Client: The target is an ATP-cone domain-containing protein from Clostridium, possibly a single domain of it: MNIIKKTGRIEEFQTSKIRQSLLSASQEATEPLSDAELKLIEKEINNILSKLNKTETSSYEVFAICLNVLKELGFKAICKSYLEGSISF

The starting antibody Fv, numbered sequentially along each chain, is: VH: EVQLVESGGGLVQPGGSLKLSCAASGFTFSRYVMNWVRQAPGKGLEWVARIFMFTDPDDTYYADSVKDRFTISRDDSKNTAYLQMNNLKTEDTAVYYCARPLGPGGREIKYWGQGTLVTVSS VL: QTVVTQEPSLTVSPGGTVTLTCGSSTGAVTTGHYANWVQQKPGQAPRGLIGSTNNRFSGTPARFSGSLLGGKAALTLSGVQPEDEAEYYCLLRDNDIWVFGGGTKLTVL

Consultant: All structures and binding effects here are computed estimates, untested by experiment.

Client: Heavy-chain Phe52 rests on target Ala36 and Leu40. Heavy-chain Arg107 forms salt bridges with target Glu31 and Glu37, hydrogen-bonds to the Glu31 and Pro32 backbone, and lies against Phe75. Tell me whether Phe52 to Trp with Arg107 to Asn affects binding.

Consultant: It seems to: predicted binding weakens sharply, with no reliable bound arrangement. Asparagine lacks arginine's reach and charge, and tryptophan may crowd its site, but either could be responsible.

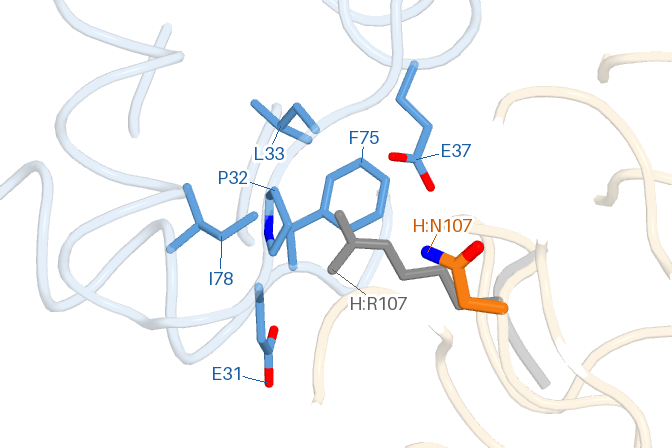
Heavy-chain Arg107 to Asn, overlaid on the earlier pose, with the old side chain gray, the new orange, and target residues including Glu31, Glu37 and Phe75 blue. Only one of the repeated predictions is pictured each time, with dashes for its possible hydrogen bonds; only those that persist from model to model count as bonds in the text.

Client: Heavy-chain Phe54 touches target Leu40 and Lys43. Does Phe54 to Arg, with heavy-chain Arg107 to Tyr, disrupt association?

Consultant: Yes, severely in the prediction, and the antibody cannot be placed with confidence. Losing aromatic packing, salt bridges or both may explain it.

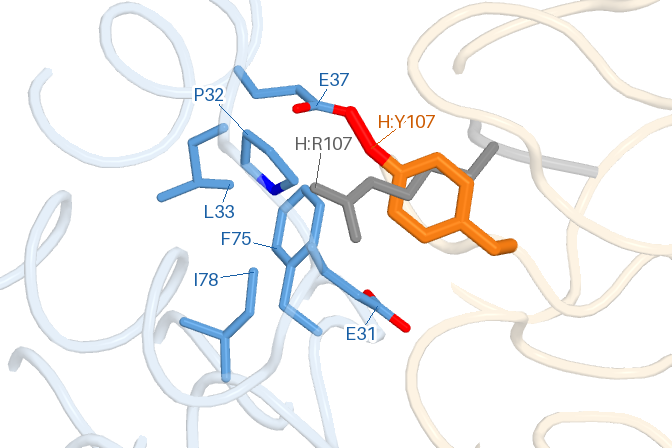
Heavy-chain Arg107 to Tyr near target Glu31, Glu37 and Phe75.

Client: Heavy-chain Pro104 sits against target Leu73. Would Pro104 to Val, with heavy-chain Arg107 to Tyr, strengthen the grip?

Consultant: No, the modelled grip is far weaker, and the pose uncertain. Tyrosine cannot form salt bridges, and removing proline may also loosen the loop.

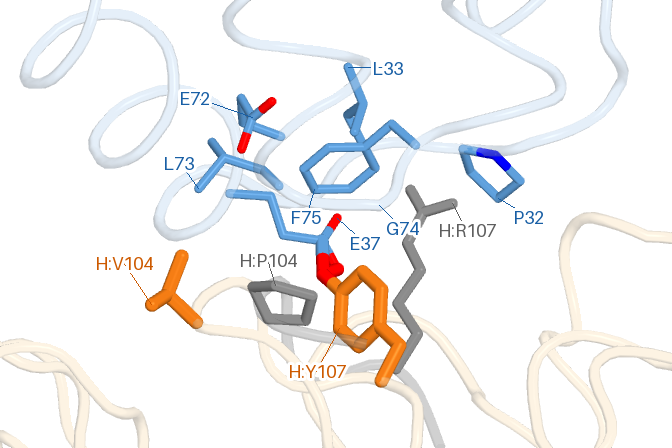
Heavy-chain Pro104 to Val and Arg107 to Tyr near target Glu37, Leu73 and Phe75.

Client: Light-chain Asp96 hydrogen-bonds to target Ser34 and the backbone of Ala36, which it also leans on. Tell me whether Asp96 to Asn, with heavy-chain Arg107 to Val, affects binding.

Consultant: It appears to: computed binding weakens. Both replacements remove a charge, but without a dependable structure the cause stays open.

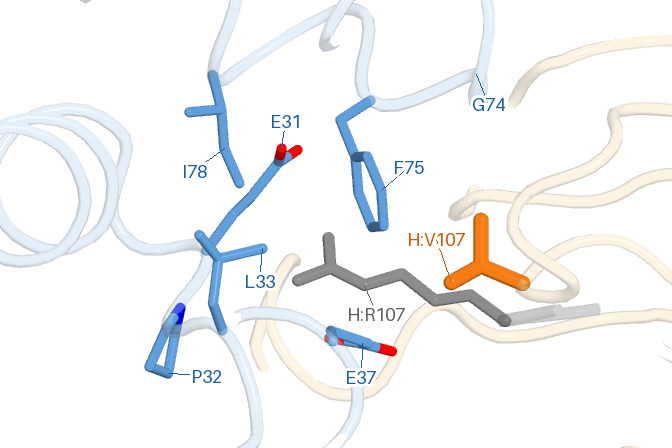
Heavy-chain Arg107 to Val near target Glu31, Glu37 and Phe75.

Client: Does heavy-chain Phe54 to Tyr alone, beside target Leu40 and Lys43, disrupt association?

Consultant: No, association is predicted to improve, making this variant the current lead. The ring keeps both contacts and now touches and hydrogen-bonds to target Glu44. Tyrosine probably suits this helix because its ring covers the leucine while its hydroxyl reaches the acid.

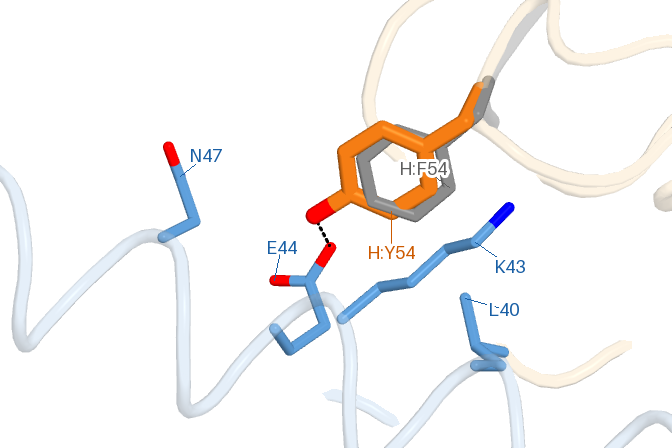
Heavy-chain Phe54 to Tyr near target Leu40, Lys43 and Glu44.

Client: Heavy-chain Phe52 covers target Ala36 and Leu40, while light-chain His33 has no consistent partner. Would Phe52 to Leu with His33 to Asn tighten the grip?

Consultant: No, expected binding stays roughly level, so the current lead stands. Leucine only grazes those residues, and asparagine finds no partner either. Heavy-chain Tyr54 loses its packing against target Glu44, but heavy-chain Asp58 and Asp59 engage target Lys39, perhaps compensating.

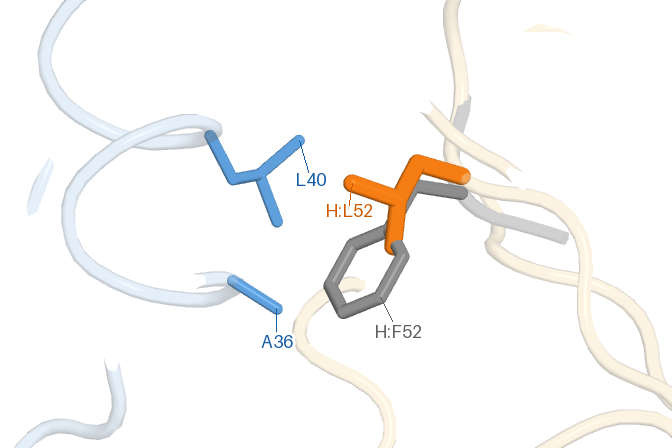
Heavy-chain Phe52 to Leu near target Ala36 and Leu40.

Client: Tell me whether heavy-chain Arg107 to His, at the bridge to target Glu31 and Glu37, affects binding by itself.

Consultant: It seems to: predicted binding weakens. Histidine touches target Phe75 and hydrogen-bonds to Glu37, but arginine's salt bridges and backbone bonds vanish, and the antibody shifts. A shorter, mostly neutral side chain apparently cannot span this acidic site.

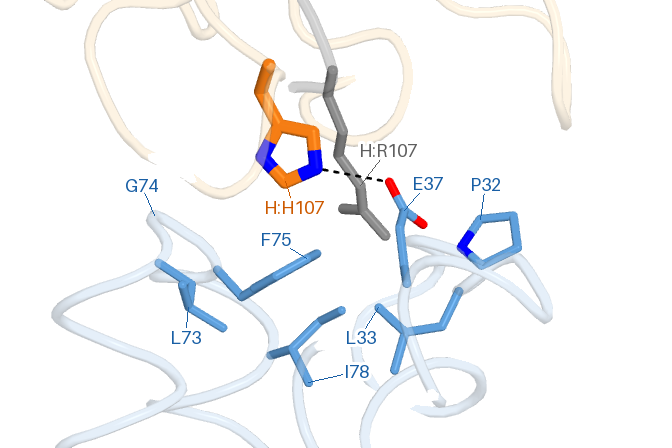
Heavy-chain Arg107 to His near target Pro32, Glu37 and Phe75.

Client: Heavy-chain Met53 contacts target Leu40. Does Met53 to Trp, with heavy-chain Arg107 to His, disrupt association?

Consultant: Yes, modelled association suffers greatly, and no trustworthy pose emerges. Histidine alone costs less, suggesting that the bulky tryptophan adds to the damage.

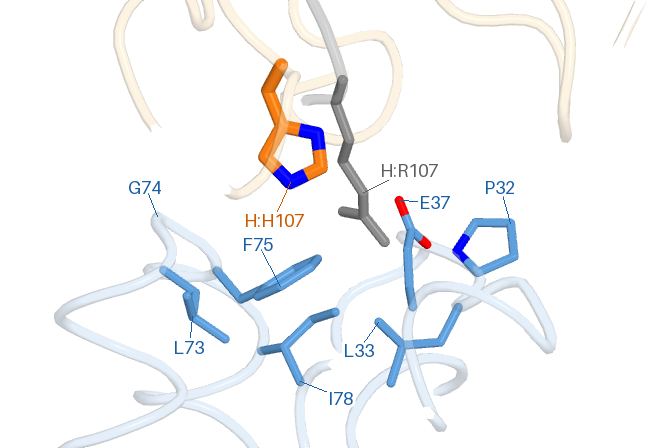
Heavy-chain Arg107 to His near target Glu37, Leu73 and Phe75.

Client: In the current lead, heavy-chain Arg31 brushes target Glu72, and heavy-chain Asp59 pairs with target Lys43. Would Arg31 to Lys with Asp59 to Lys strengthen the grip?

Consultant: No, the computed grip is much weaker, with no clear placement. Reversing the charge facing target Lys43 plausibly causes repulsion, though neither replacement is isolated.

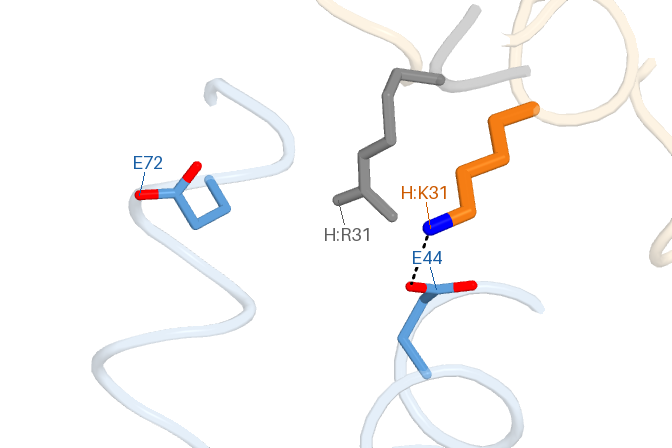
Heavy-chain Arg31 to Lys near target Glu44 and Glu72.

Client: Heavy-chain Phe52 still meets target Ala36 and Leu40, and heavy-chain Arg107 the two glutamates. Tell me whether Phe52 to Tyr with Arg107 to Lys affects binding.

Consultant: It seems to: predicted binding improves, and both enter the current lead. Tyrosine keeps the packing. Lysine stays against target Phe75 but trades the salt bridges for backbone bonds to Leu73 and Gly74. Heavy-chain Pro104 and Gly105 release target Leu73, while heavy-chain Asp59 gains target Lys39 and light-chain Thr31 moves from target Thr30 to Glu31. These exchanges don't reveal which replacement helps.

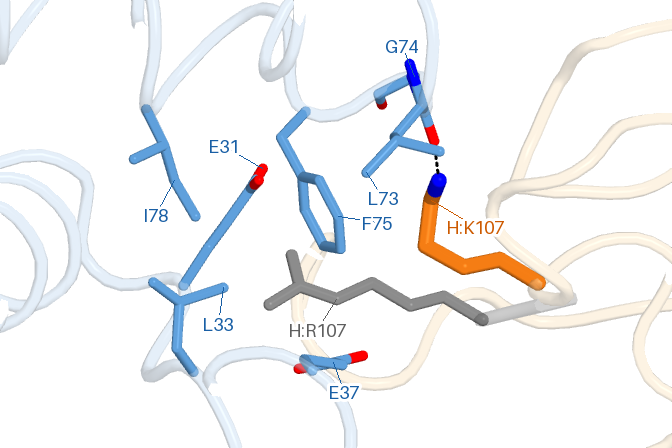
Heavy-chain Arg107 to Lys near target Leu73, Gly74 and Phe75.

Client: Light-chain Tyr34 now hydrogen-bonds to target Glu31 and touches Phe75. Does Tyr34 to Leu, with heavy-chain Lys107 to Arg, disrupt association?

Consultant: No, modelled association is promoted, and this variant becomes the current lead. Leucine rests against target Glu31, arginine regains its salt bridges and backbone bonds, and heavy-chain Pro104 and Gly105 return to target Leu73. That network may outweigh packing lost at target Leu40 and Lys43, but leucine's share is unknown.

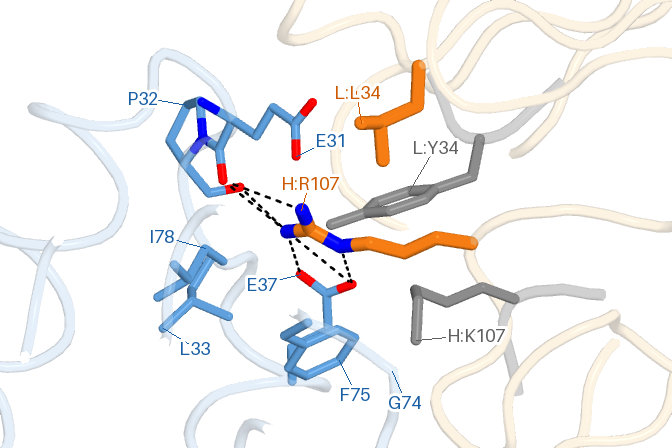
Heavy-chain Lys107 to Arg and light-chain Tyr34 to Leu near target Glu31, Glu37 and Phe75.

Client: Light-chain Arg93 pairs with target Glu37 and bonds to the Pro32 backbone. Would Arg93 to Trp, with heavy-chain Arg107 to Lys, strengthen the grip?

Consultant: No, the predicted grip weakens greatly. Tryptophan hardly reaches target Pro32, and lysine holds Pro32 and Glu37 without Glu31 or Phe75. Since lysine appears in an earlier improved variant, losing light-chain Arg93 is the likelier cause.

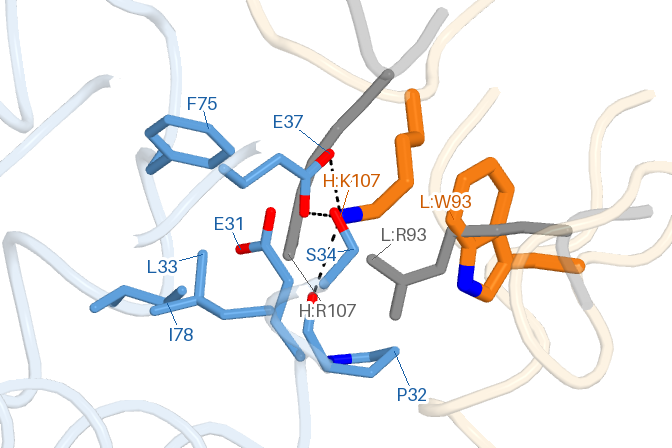
Heavy-chain Arg107 to Lys and light-chain Arg93 to Trp near target Glu31, Pro32 and Glu37.

Client: Light-chain Leu34 leans on target Glu31. Tell me whether Leu34 to Asn, with light-chain Arg93 to Phe, affects binding.

Consultant: It appears to: computed binding falls steeply. Asparagine only skims target Glu31, phenylalanine makes no lasting contact, and heavy-chain Arg107 loses target Glu31 and Phe75. The replaced residues may help position that arginine.

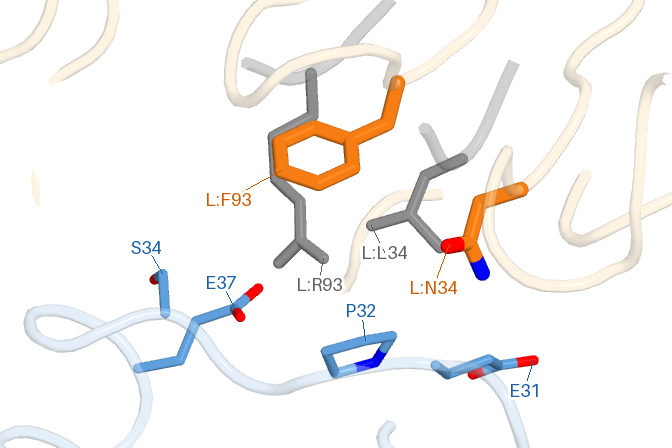
Light-chain Leu34 to Asn and Arg93 to Phe near target Glu31, Pro32 and Glu37.

Client: Does heavy-chain Arg107 to Ser alone, between target Glu31, Glu37 and Phe75, disrupt association?

Consultant: Yes, the predicted disruption is large. Serine keeps none of the contacts, presumably because it is short and uncharged.

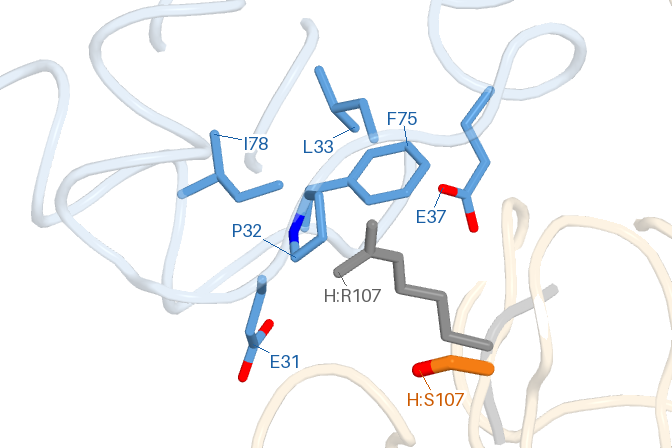
Heavy-chain Arg107 to Ser near target Glu31, Glu37 and Phe75.

Client: Heavy-chain Tyr52 rests on target Ala36, and light-chain Asn95 grazes target Ser34. Would Tyr52 to Glu with Asn95 to Gly strengthen the grip?

Consultant: No, the modelled grip is far weaker, despite added contacts with target Lys43 and Glu44. Both new residues touch the target only faintly. A charge probably suits the nonpolar Ala36 and Leu40 patch poorly, though glycine could also loosen its loop.

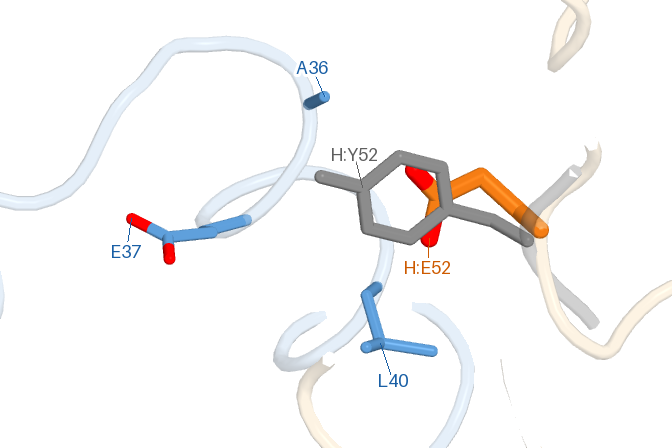
Heavy-chain Tyr52 to Glu near target Ala36, Glu37 and Leu40.

Client: Light-chain Thr31 hydrogen-bonds to target Thr30's side chain and backbone. Tell me whether Thr31 to Gly affects binding.

Consultant: It doesn't appear to in the prediction, and the current lead stays. Glycine merely brushes target Thr30 and Glu31. The lost bonds may be worth little because water can replace them.

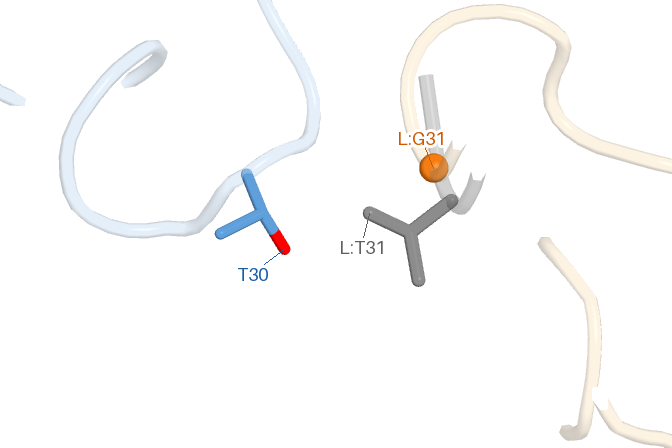
Light-chain Thr31 to Gly near target Thr30.

Client: Heavy-chain Met53 and Tyr54 both touch target Leu40, and the tyrosine also meets Glu44. Does Met53 to Phe with Tyr54 to His disrupt association?

Consultant: No, expected association is about the same, and neither is kept. Phenylalanine covers target Leu40 and histidine hydrogen-bonds to Glu44, while heavy-chain Arg31 and Thr55 pick up target Glu44 and Lys39, respectively. The exchange looks roughly even.

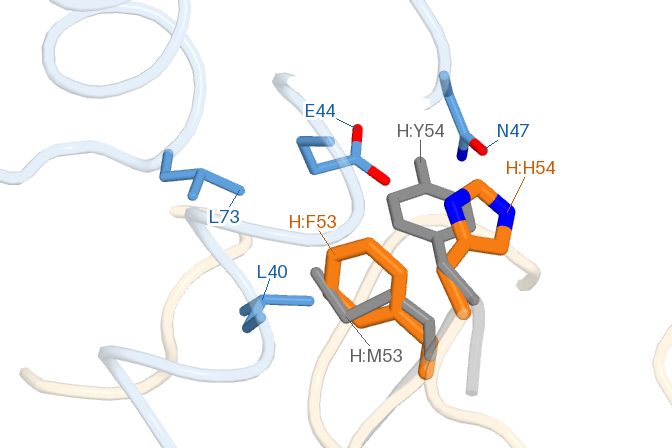
Heavy-chain Met53 to Phe and Tyr54 to His near target Leu40 and Glu44.

Client: Which variant ranks highest overall?

Consultant: The one combining heavy-chain Phe52 to Tyr and Phe54 to Tyr with light-chain Tyr34 to Leu. Its interface is confidently modelled, and its predicted binding is far better than the start's: VH: EVQLVESGGGLVQPGGSLKLSCAASGFTFSRYVMNWVRQAPGKGLEWVARIYMYTDPDDTYYADSVKDRFTISRDDSKNTAYLQMNNLKTEDTAVYYCARPLGPGGREIKYWGQGTLVTVSS VL: QTVVTQEPSLTVSPGGTVTLTCGSSTGAVTTGHLANWVQQKPGQAPRGLIGSTNNRFSGTPARFSGSLLGGKAALTLSGVQPEDEAEYYCLLRDNDIWVFGGGTKLTVL

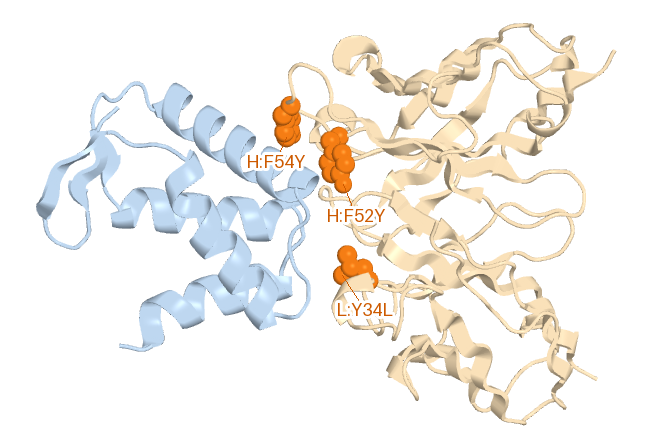
The whole final complex, with the target pale blue, the binder pale orange and side chains differing from the start as orange spheres.

Client: What does this target want from a binder?

Consultant: The predictions chiefly favor long, positive side chains facing target Glu31, Glu37 and the Pro32 backbone. That means arginine at heavy-chain 107, where lysine is tolerated in one setting, and probably arginine at light-chain 93.

Along the target helix, they favor an aromatic ring at heavy-chain 52 over Ala36, though leucine seems tolerated, a nonpolar residue at heavy-chain 53 against Leu40, and tyrosine at heavy-chain 54 toward Glu44. Leucine fits at light-chain 34, while light-chain Thr31 looks dispensable.

They disfavor short or neutral residues at heavy-chain 107. Judging only from paired replacements, they also discourage aromatics at light-chain 93, an acid at heavy-chain 52, tryptophan at heavy-chain 53 and a positive charge at heavy-chain 59.